User: The feature that stands out on this target is an exposed tryptophan near the start of its chain, with acidic residues close by. The protein is the cell division protein FtsK/SpoIIIE from Actinomycetota, possibly one domain of it. Here are the sequences I'm starting from.

Target: MSLLEFWPDYGPGPLLTEDGKPADLQSLGLSGELVEELECWNGQYAEEKIPVDGNGDSAWLGEGRSLLLRTRDALACDVEVVVTEPWWGEDPT

Starting binder, a minibinder of 87 residues: SEFNFEFLFDEDFDEDFDRFIDRVFDEIEAEEGEEEEGPPGSPAARRRRWRRERIKRRLKRIIRLLRGRKSPEEIREVIIRLLRRFL

Folding the sequences together gives this model.
């Protein structure tokens, strides 16, 4: 059983291994298109994007939620993706 | 103290903040009782430690974002609210 975390941040991402290091997205069996979308989306991360002082960037957040679901769909069944931040898997209100 | 505002102006901010957050995590884990987790150094223990470190790092950046925009008291309220959402 492999475990990854969805955690956008500066630098490579948004998937981390259980040691907190960026996962090698190419080695996960994801399509080149999905890898490129994940990398491009992650590259837009900044603290202003998350809802810490208001609503954050709702479009970026919505895209992230969609990417999370698409990534789970594309990964092998023995790979689990977890989240810590509430805005990825909580009620959208 | 859990809510010492001096960490926002202290040259030792990172160290003071780390101790504060570690205390909050320890209190929450003690209050909930420890779930069955592996021994120290196990995969579960390592994941918990890395998760705590990631949360600390992100909160430090959020504090830096807010320092020019909010008072220390307002920042304290934001951090407490975020910790409740993470935990």
């Amino acid at each position: 059983m492999s475990l990854l975390e969805f955690w956008p941040d500066y630098g490579p991402g948004p998937l981390l291994t259980e040691d907190g290091k960026p996962a090698d997205l190419q080695s996960l069996g994801l399509s080149g298109e999905l890898v490129e979308e994940l990398e491009c989306w992650n590259g837009q991360y900044a603290e202003e994007k998350i809802p810490v002082d208001g609503n954050g960037d709702s479009a970026w957040l919505g895209e992230g939620r969609s990417l999370l679901l698409r990534t789970r769909d594309a990964l092998a069944c023995d790979v689990e993706v977890v989240v810590t931040e509430p805005w990825w898997g909580e009620d959208p209100t | 103290s859990e809510f010492n505002f001096e960490f926002l102006f202290d040259e030792d901010f990172d160290e003071d903040f780390d101790r504060f957050i570690d205390r909050v995590f320890d209190e929450i884990e003690a209050e909930e009782g420890e779930e069955e987790e592996g021994p120290p150094g196990s995969p579960a223990a390592r994941r918990r430690r890395w998760r705590r470190e990631r949360i600390k790092r992100r909160l430090k950046r959020i504090i830096r974002l807010l320092r020019g925009r909010k008072s220390p008291e307002e920042i304290r309220e934001v951090i407490i609210r975020l910790l409740r959402r993470f935990l």

What does the binder face at that site?

Expert: The tryptophan is target W7. Around it lie target E5, D9, E18, D19, E47, E48, D53 and E85, so the surface is strongly acidic, with greasy or aromatic spots at target V52, P86 and W87. The starting binder answers with helix 2, rich in arginine. Binder R54 pairs with target E5 and packs on W7, while binder R58 reaches W7, P8, D9, Y45 and E85. Helix 3 adds binder L82, R85 and F86 near target W87. All of this, the poses and the outcomes alike, is what a structure prediction model expects; nothing has been measured, and real binding may differ.

User: Round one changes R to W at position 54 and I to E at position 62, both in helix 2, and R to M at position 85 in helix 3. How does that fare?

Expert: It is a far poorer predicted binder, so the starting design remains the current lead. Before the change, binder R54 forms a salt bridge with target E5 and packs on W7 and L16, I62 packs on V52, and R85 packs on P86 and W87. The model gives no trustworthy pose for the variant, so its new contacts can't be read. A likely reason is charge: W cannot pair with target E5, and E at position 62 adds a negative charge to an already acidic site. The three mutations come together, so none can be blamed alone.

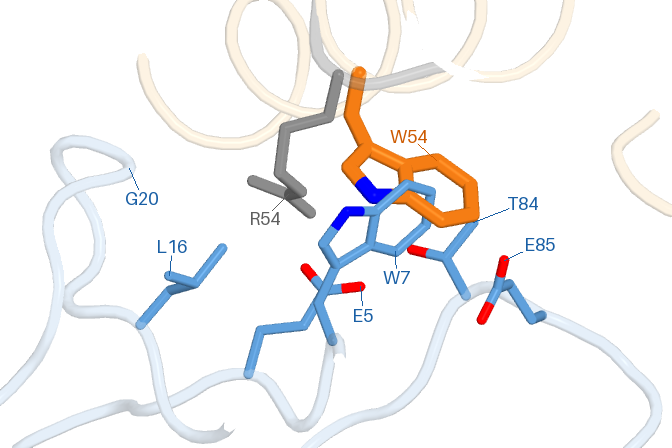
R to W at position 54, with the old side chain in gray, the new one in orange and target residues E5, W7, L16, G20, T84 and E85 in blue. Only one of the repeated predictions is pictured each time, with dashes for its possible hydrogen bonds; a bond that most other predictions lack is treated as absent in the text.

User: Round two goes back to the starting design and makes four mutations: R to K at position 46, I to V at 55, I to Q at 62 and R to Q at 85. What happens?

Expert: Predicted affinity decreases, and the current lead stays put. In the lead, binder R46 pairs with target D19, I55 packs on T84, I62 on V52, and R85 on P86 and W87. K at position 46 keeps the positive charge and V at 55 stays greasy, so those two are mild swaps. The Q at position 62 is less suited to greasy V52, which may contribute, but the variant's pose is again too uncertain to show what replaces the old contacts.

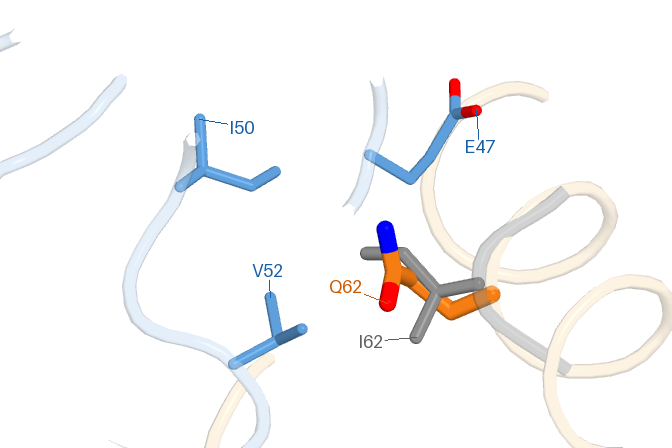
I to Q at position 62, laid onto the earlier pose beside target E47, I50 and V52.

User: Round three tries I to Q at position 62 again, now with R to S at 81 and L to F at 82, both in helix 3. Does the company matter?

Expert: This one comes out level with the current lead, which is kept. The binder settles in a different pose. Binder Q62 leaves target V52, packs on E18 and D19, and hydrogen-bonds to the backbone of D19. Binder L82 had packed on target V52 and W87; F82 packs on G20 instead. R81 had only grazed V52, and S81 has no lasting contact. The new contacts may roughly offset the lost ones, but with the whole pose shifted, this is no clean test of any single mutation.

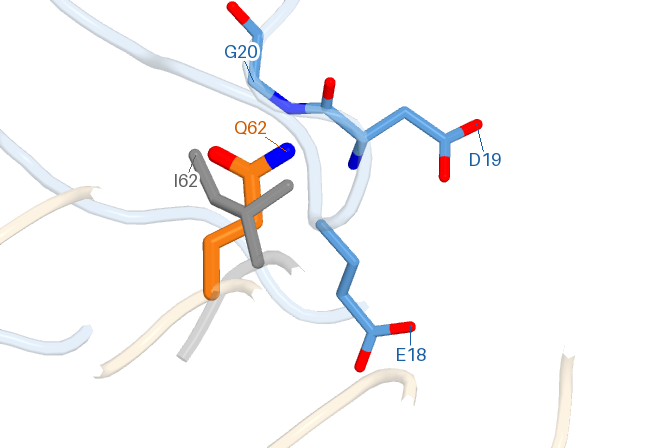
I to Q at position 62 in the new pose, with the old binder overlaid and target E18, D19 and G20 shown.

User: Round four is I to V at position 28 and E to A at 31, both in helix 1, plus I to V at 63 and L to M at 65 in helix 2. What does the prediction say?

Expert: It is a better predicted binder, and all four mutations carry forward into a new current lead. The contacts don't explain why. Binder positions 28, 31 and 63 have no steady contact with the target before or after. Position 65 does, but M65 packs on target E47 and E48 just as L65 did. The gain could come from the binder's own fold, though nothing here shows that.

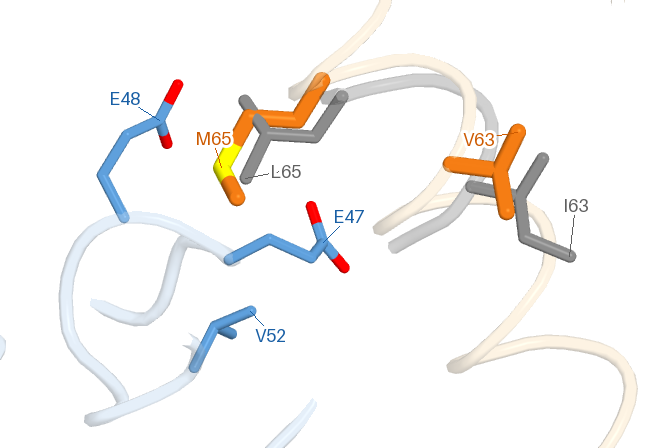
L to M at position 65 and I to V at position 63, near target E47, E48 and V52.

User: Round five puts P to R at position 43 in helix 2, with V to I at 78 and L to I at 83 in helix 3. Any movement?

Expert: Predicted affinity is essentially unchanged, so the current lead stands. The contacts do grow: binder P43 touched nothing on the target, while R43 forms a salt bridge with E18. I78 packs on target D53, where V78 made only slight contact with V52 and D53. Position 83 has no steady contact either way. An added positive charge suits target E18, but here the extra contacts bring no overall predicted gain.

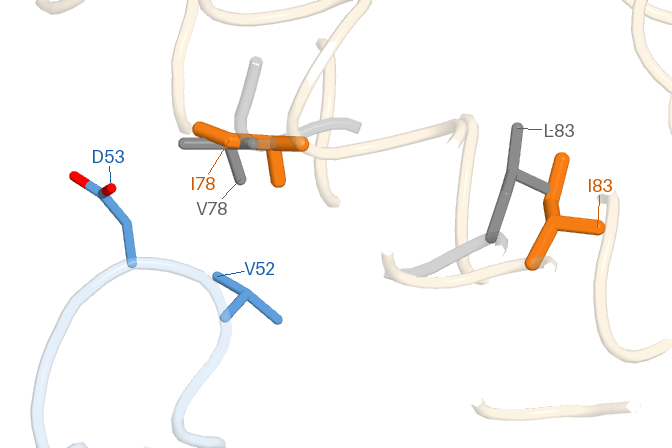
V to I at position 78 and L to I at position 83, near target V52 and D53.

User: Round six changes W to Y at position 50 and M to A at 65 in helix 2, then R to E at 85 and F to L at 86 in helix 3. How does it compare?

Expert: This set is expected to hurt, and the current lead is retained. The pose changes. Binder W50 had packed on target D19; Y50 packs on I50, V52 and W87 and hydrogen-bonds to E85. The other three positions lose ground. M65 had packed on target E47 and E48, but A65 only brushes E18. R85 had packed on P86, and F86 on T84, E85 and W87; their replacements make just slight contact around Y10. The small A side chain probably leaves too little to pack with, one plausible part of the loss.

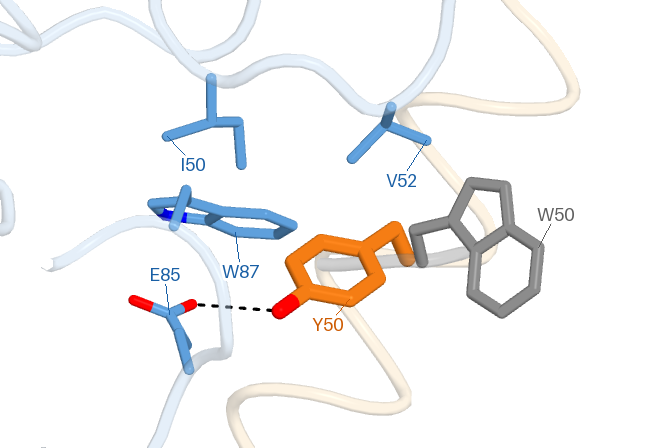
W to Y at position 50 in the new pose, with the old binder overlaid and target I50, V52, E85 and W87 shown.

User: Round seven has R to W at position 51 and R to M at 54 in helix 2, with L to K at 82 in helix 3. Your reading?

Expert: It falls far behind the current lead in the prediction and is dropped. Binder R51 makes only slight contact with target T84 and T93 in the lead. R54 does more, with its salt bridge to E5 and packing on W7 and L16, and L82 packs on V52 and W87. No reliable pose emerges for the variant. M is uncharged and cannot replace the salt bridge to target E5, a likely contributor, though K at position 82 may also sit poorly against greasy neighbors.

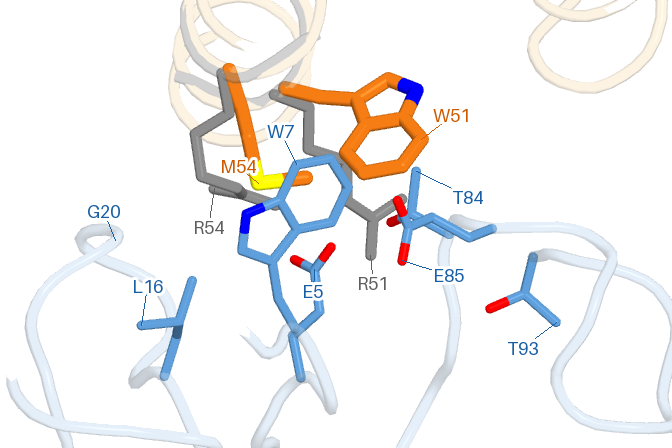
R to M at position 54 and R to W at position 51, laid onto the earlier pose beside target E5, W7, L16, G20, T84, E85 and T93.

User: Round eight brings R to Y at position 51, K to H at 70 in the loop after helix 2, and V to N at 78 in helix 3. Does it hold up?

Expert: No, predicted affinity decreases sharply, and the current lead is unchanged. Binder K70 packs on target D53 and forms a salt bridge with it; R51 and V78 make only light contacts, with T84 and T93 and with V52 and D53 respectively. The new pose is too uncertain to interpret. H is usually mostly uncharged at neutral pH, so a weaker pairing with target D53 is a reasonable suspicion, not an isolated cause.

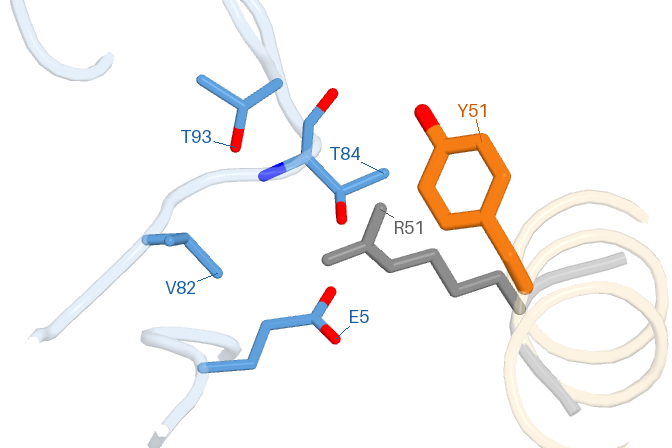
R to Y at position 51, laid onto the earlier pose beside target E5, V82, T84 and T93.

User: Round nine makes four mutations: R to F at position 47, R to S at 51 and R to K at 57 in helix 2, and L to I at 82 in helix 3. Where does that land?

Expert: It is a much poorer predicted binder, so nothing carries forward. The pose shifts, and binder F47 and S51 have no steady target contact, where the arginines had at least touched E18 and T84 with T93. K57 gains packing on target V52 and a salt bridge with D53. I82 packs on W7, having left V52 and W87. Removing two positive charges from a binder facing an acidic surface probably costs more than K57 recovers.

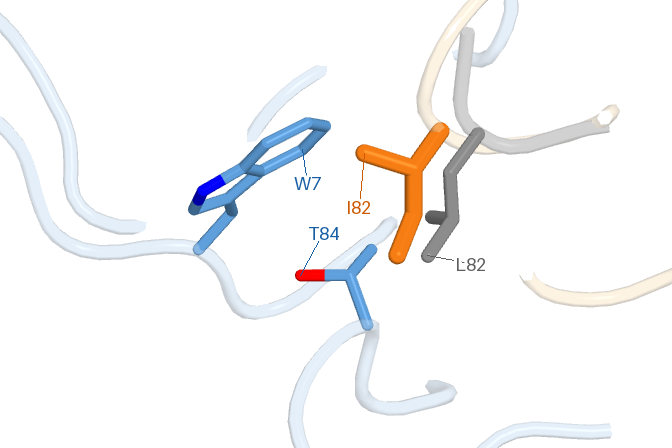
L to I at position 82 in the new pose, with the old binder overlaid and target W7 and T84 shown.

User: Round ten is R to Q at position 51, R to Y at 54 and R to A at 58 in helix 2, plus R to A at 81 in helix 3. What is the result?

Expert: The set is expected to hurt badly, and the current lead stays. Binder R58 is a hub in that lead: it packs on target W7 and Y45, hydrogen-bonds to Y45 and to the backbone of P8, and forms salt bridges with D9 and E85. R54 holds E5, W7 and L16, while R51 and R81 touch the target lightly. The variant has no dependable pose. Losing four positive charges at an acidic site is the likely problem, though the shares can't be divided.

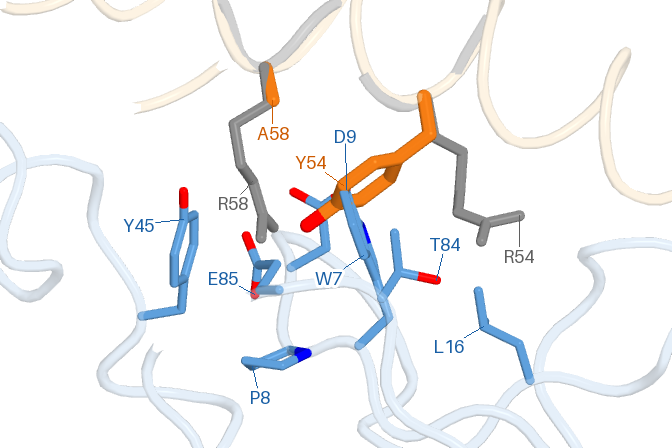
R to Y at position 54 and R to A at position 58, laid onto the earlier pose beside target W7, P8, D9, L16, Y45, T84 and E85.

User: Round eleven keeps R54 and R58, and changes R to Q at position 51, R to H at 61 and L to Y at 82. Is that gentler?

Expert: It still comes out behind in the prediction, and the current lead is kept. Many contacts survive. Binder Q51 hydrogen-bonds to target T84, H61 still packs on Y10 and E47 and hydrogen-bonds to E47, and Y82 still packs on V52 and W87 while adding a hydrogen bond to E85. Target D9, however, loses its salt bridges with both R61 and R58. That lost charge pairing may outweigh the gains.

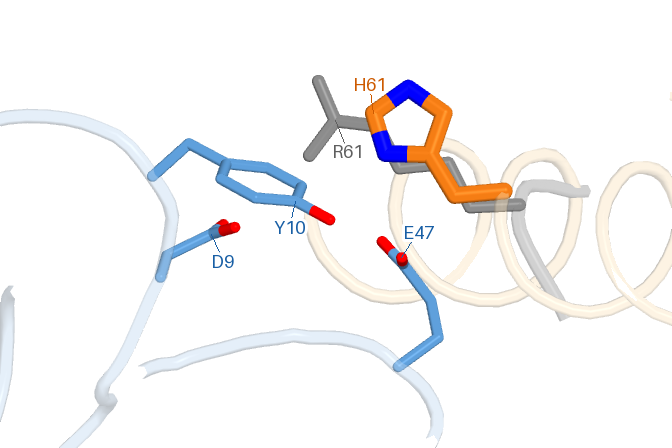
R to H at position 61, near target D9, Y10 and E47.

User: Round twelve changes W to A at position 50 in helix 2, and R to L at 85 and F to L at 86 in helix 3. What is predicted?

Expert: This is a better predicted binder, and all three mutations join the current lead. The contacts would not suggest it. Binder W50 packed on target D19, and A50 barely meets it. L85 packs on P86 as R85 did. L86 packs on E85 only, where F86 also covered T84 and W87. So the interface looks slimmer while the prediction improves, and the contacts leave that unexplained.

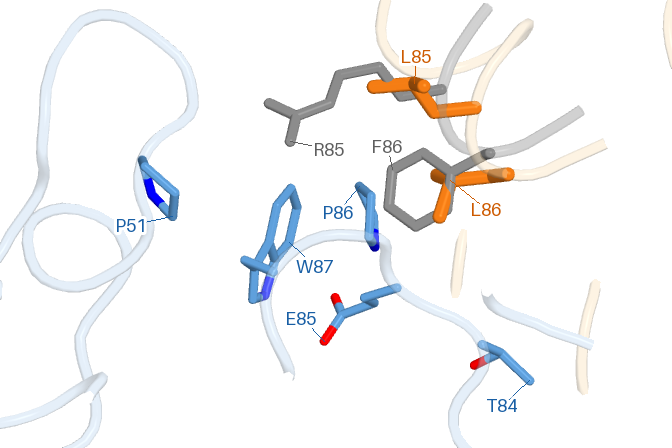
F to L at position 86 and R to L at position 85, near target P51, T84, E85, P86 and W87.

User: Round thirteen tests R to Y at position 58, M to N at 65 and K to R at 70. How does the lead respond?

Expert: Predicted affinity drops heavily, so the current lead holds. Binder Y58 packs on target W7, I50 and E85 and hydrogen-bonds to E85, but R58's salt bridges to D9 and E85 are gone, as are its contacts with P8 and Y45. N65 keeps to E47 and loses E48. R70 retains the salt bridge with D53 without the packing. Y carries no positive charge to replace R58's, which is the likeliest large loss, though position 65 changed too.

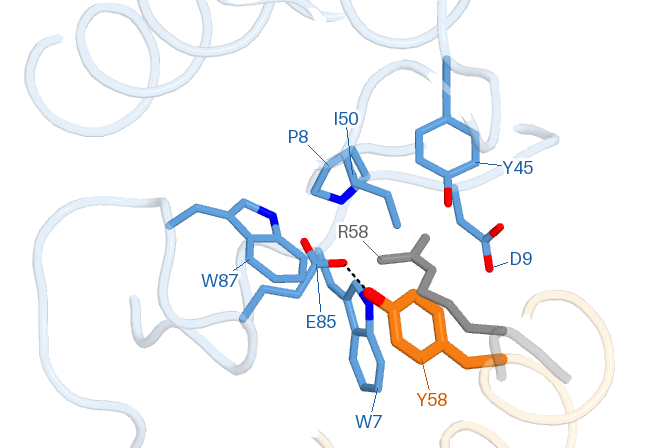
R to Y at position 58, near target W7, P8, D9, Y45, I50, E85 and W87.

User: Round fourteen returns M to L at position 65 and adds V to L at 78, L to I at 82 and L to K at 86. Better or worse?

Expert: Worse: it is a poorer predicted binder, and the current lead remains. Binder L65 packs on target E47 and E48 exactly as M65 does, and L78 gains packing on V52. But I82 barely reaches V52 and loses W87, K86 has no steady contact where L86 packed on E85, and R81 loses its hydrogen bond to the backbone of V52. The thinner greasy contact from helix 3 is a plausible reason.

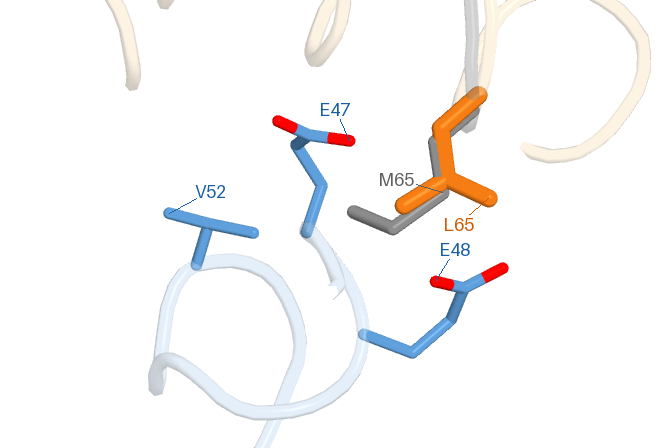
M to L at position 65, near target E47, E48 and V52.

User: Round fifteen has E to R at position 37, in the loop before helix 2, with P to R at 43 and L to Y at 66 in helix 2. What changes?

Expert: Predicted affinity increases, and these three mutations enter the current lead. Binder R43 forms a salt bridge with target E18, and Y66 packs on V52, where L66 had only skimmed D53. Nearby, V78 now packs on D53 and R81 forms a salt bridge with it. R37 makes no steady contact. Extra positive charge facing an acidic target is a sensible partial explanation, but the three mutations are not separated.

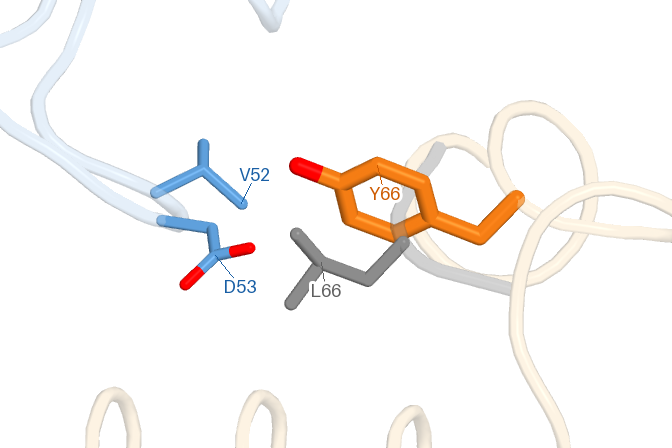
L to Y at position 66, near target V52 and D53.

User: Round sixteen changes R to K at position 47, R to Y at 51 and L to S at 82. Can the lead absorb that?

Expert: Not in the prediction, where it comes out behind; the current lead is kept. Binder R47 packs on target L3 and pairs with E5, whereas K47 only grazes L3 and E18. R51 hydrogen-bonds to T84 and its backbone; Y51 packs on W7 and T84 without those bonds. S82 barely touches V52 and loses W87. Y66 also loses V52, and K70 its packing on D53. S is small and polar, a poor match for the greasy patch L82 covers, which probably contributes.

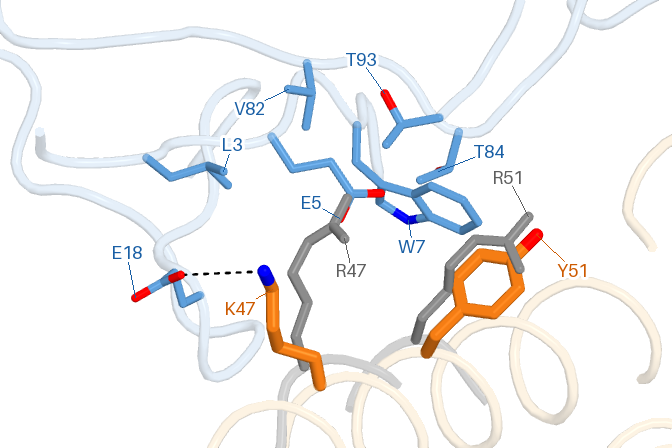
R to K at position 47 and R to Y at position 51, near target L3, E5, W7, E18, V82, T84 and T93.

User: Round seventeen puts R to F at position 58, I to Y at 62 and L to V at 82. What does the model expect?

Expert: A far weaker binder, so the current lead is not replaced. Binder F58 packs on target E47, I50 and V52 but gives up every contact R58 had with W7, P8, D9, Y45 and E85. Y62 moves from E47 and V52 to D53, packing and hydrogen-bonding there. V82 keeps V52 and loses W87. Small gains, such as I55 packing on W7, don't make up for this. F cannot form R58's salt bridges, the most likely cost.

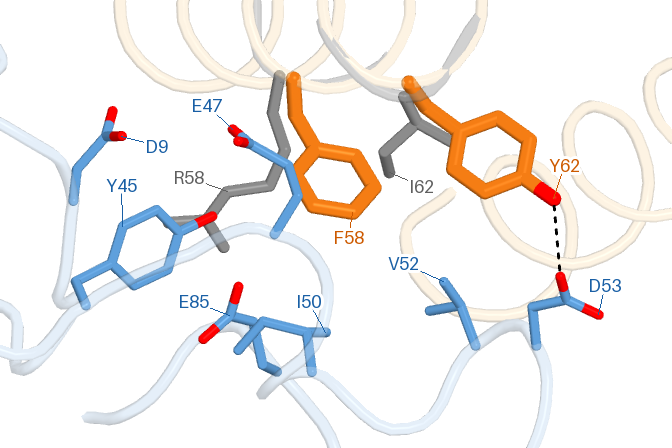
R to F at position 58 and I to Y at position 62, near target D9, Y45, E47, I50, V52, D53 and E85.

User: So which design finishes on top?

Expert: The one from round fifteen, carrying the mutations of rounds four, twelve and fifteen. It is predicted to be a far better binder than the starting design, with a confidently modelled interface.

Final binder: SEFNFEFLFDEDFDEDFDRFIDRVFDEVEAAEGEEERGPPGSRAARRRRARRERIKRRLKRIVRMYRGRKSPEEIREVIIRLLRLLL

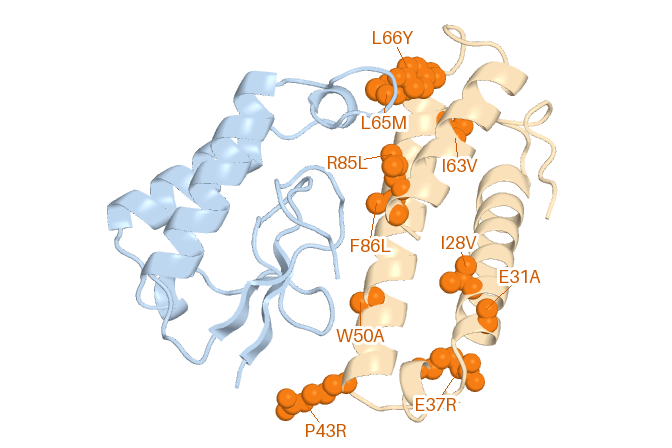
The whole final complex, with the target in pale blue, the binder in pale orange and the side chains that differ from the start as orange spheres.

User: What does this target want from a binder, then?

Expert: The predictions favor a helix of well-placed arginines against the acidic surface. Binder R54, at target E5 and W7, and R58, at target W7, D9, Y45 and E85, look most important: every set that replaces either fares far worse, though always with other mutations alongside. Keeping R at 47, 51 and 61 is also favored, as is a positive charge at 70, facing target D53. R43 reaches target E18, but its set was neutral once and helpful once.

Between the charges, the predictions favor greasy side chains of the right size. L82 covers target V52 and W87, and no replacement improves on it; F, in a shifted pose, merely breaks even. I62 suits V52, M65 packs on E47 and E48, and L85 and L86 sit by P86 and E85. Y66, on V52, arrives in a winning set but is never tested alone.

What to avoid is uncharged side chains in place of R54 or R58, and, more tentatively, negative charge at 62 or 85, or small or polar side chains at 65 and 82. More contact is not always better, either: A at position 50 touches less than W, yet belongs to a set that is predicted to improve binding.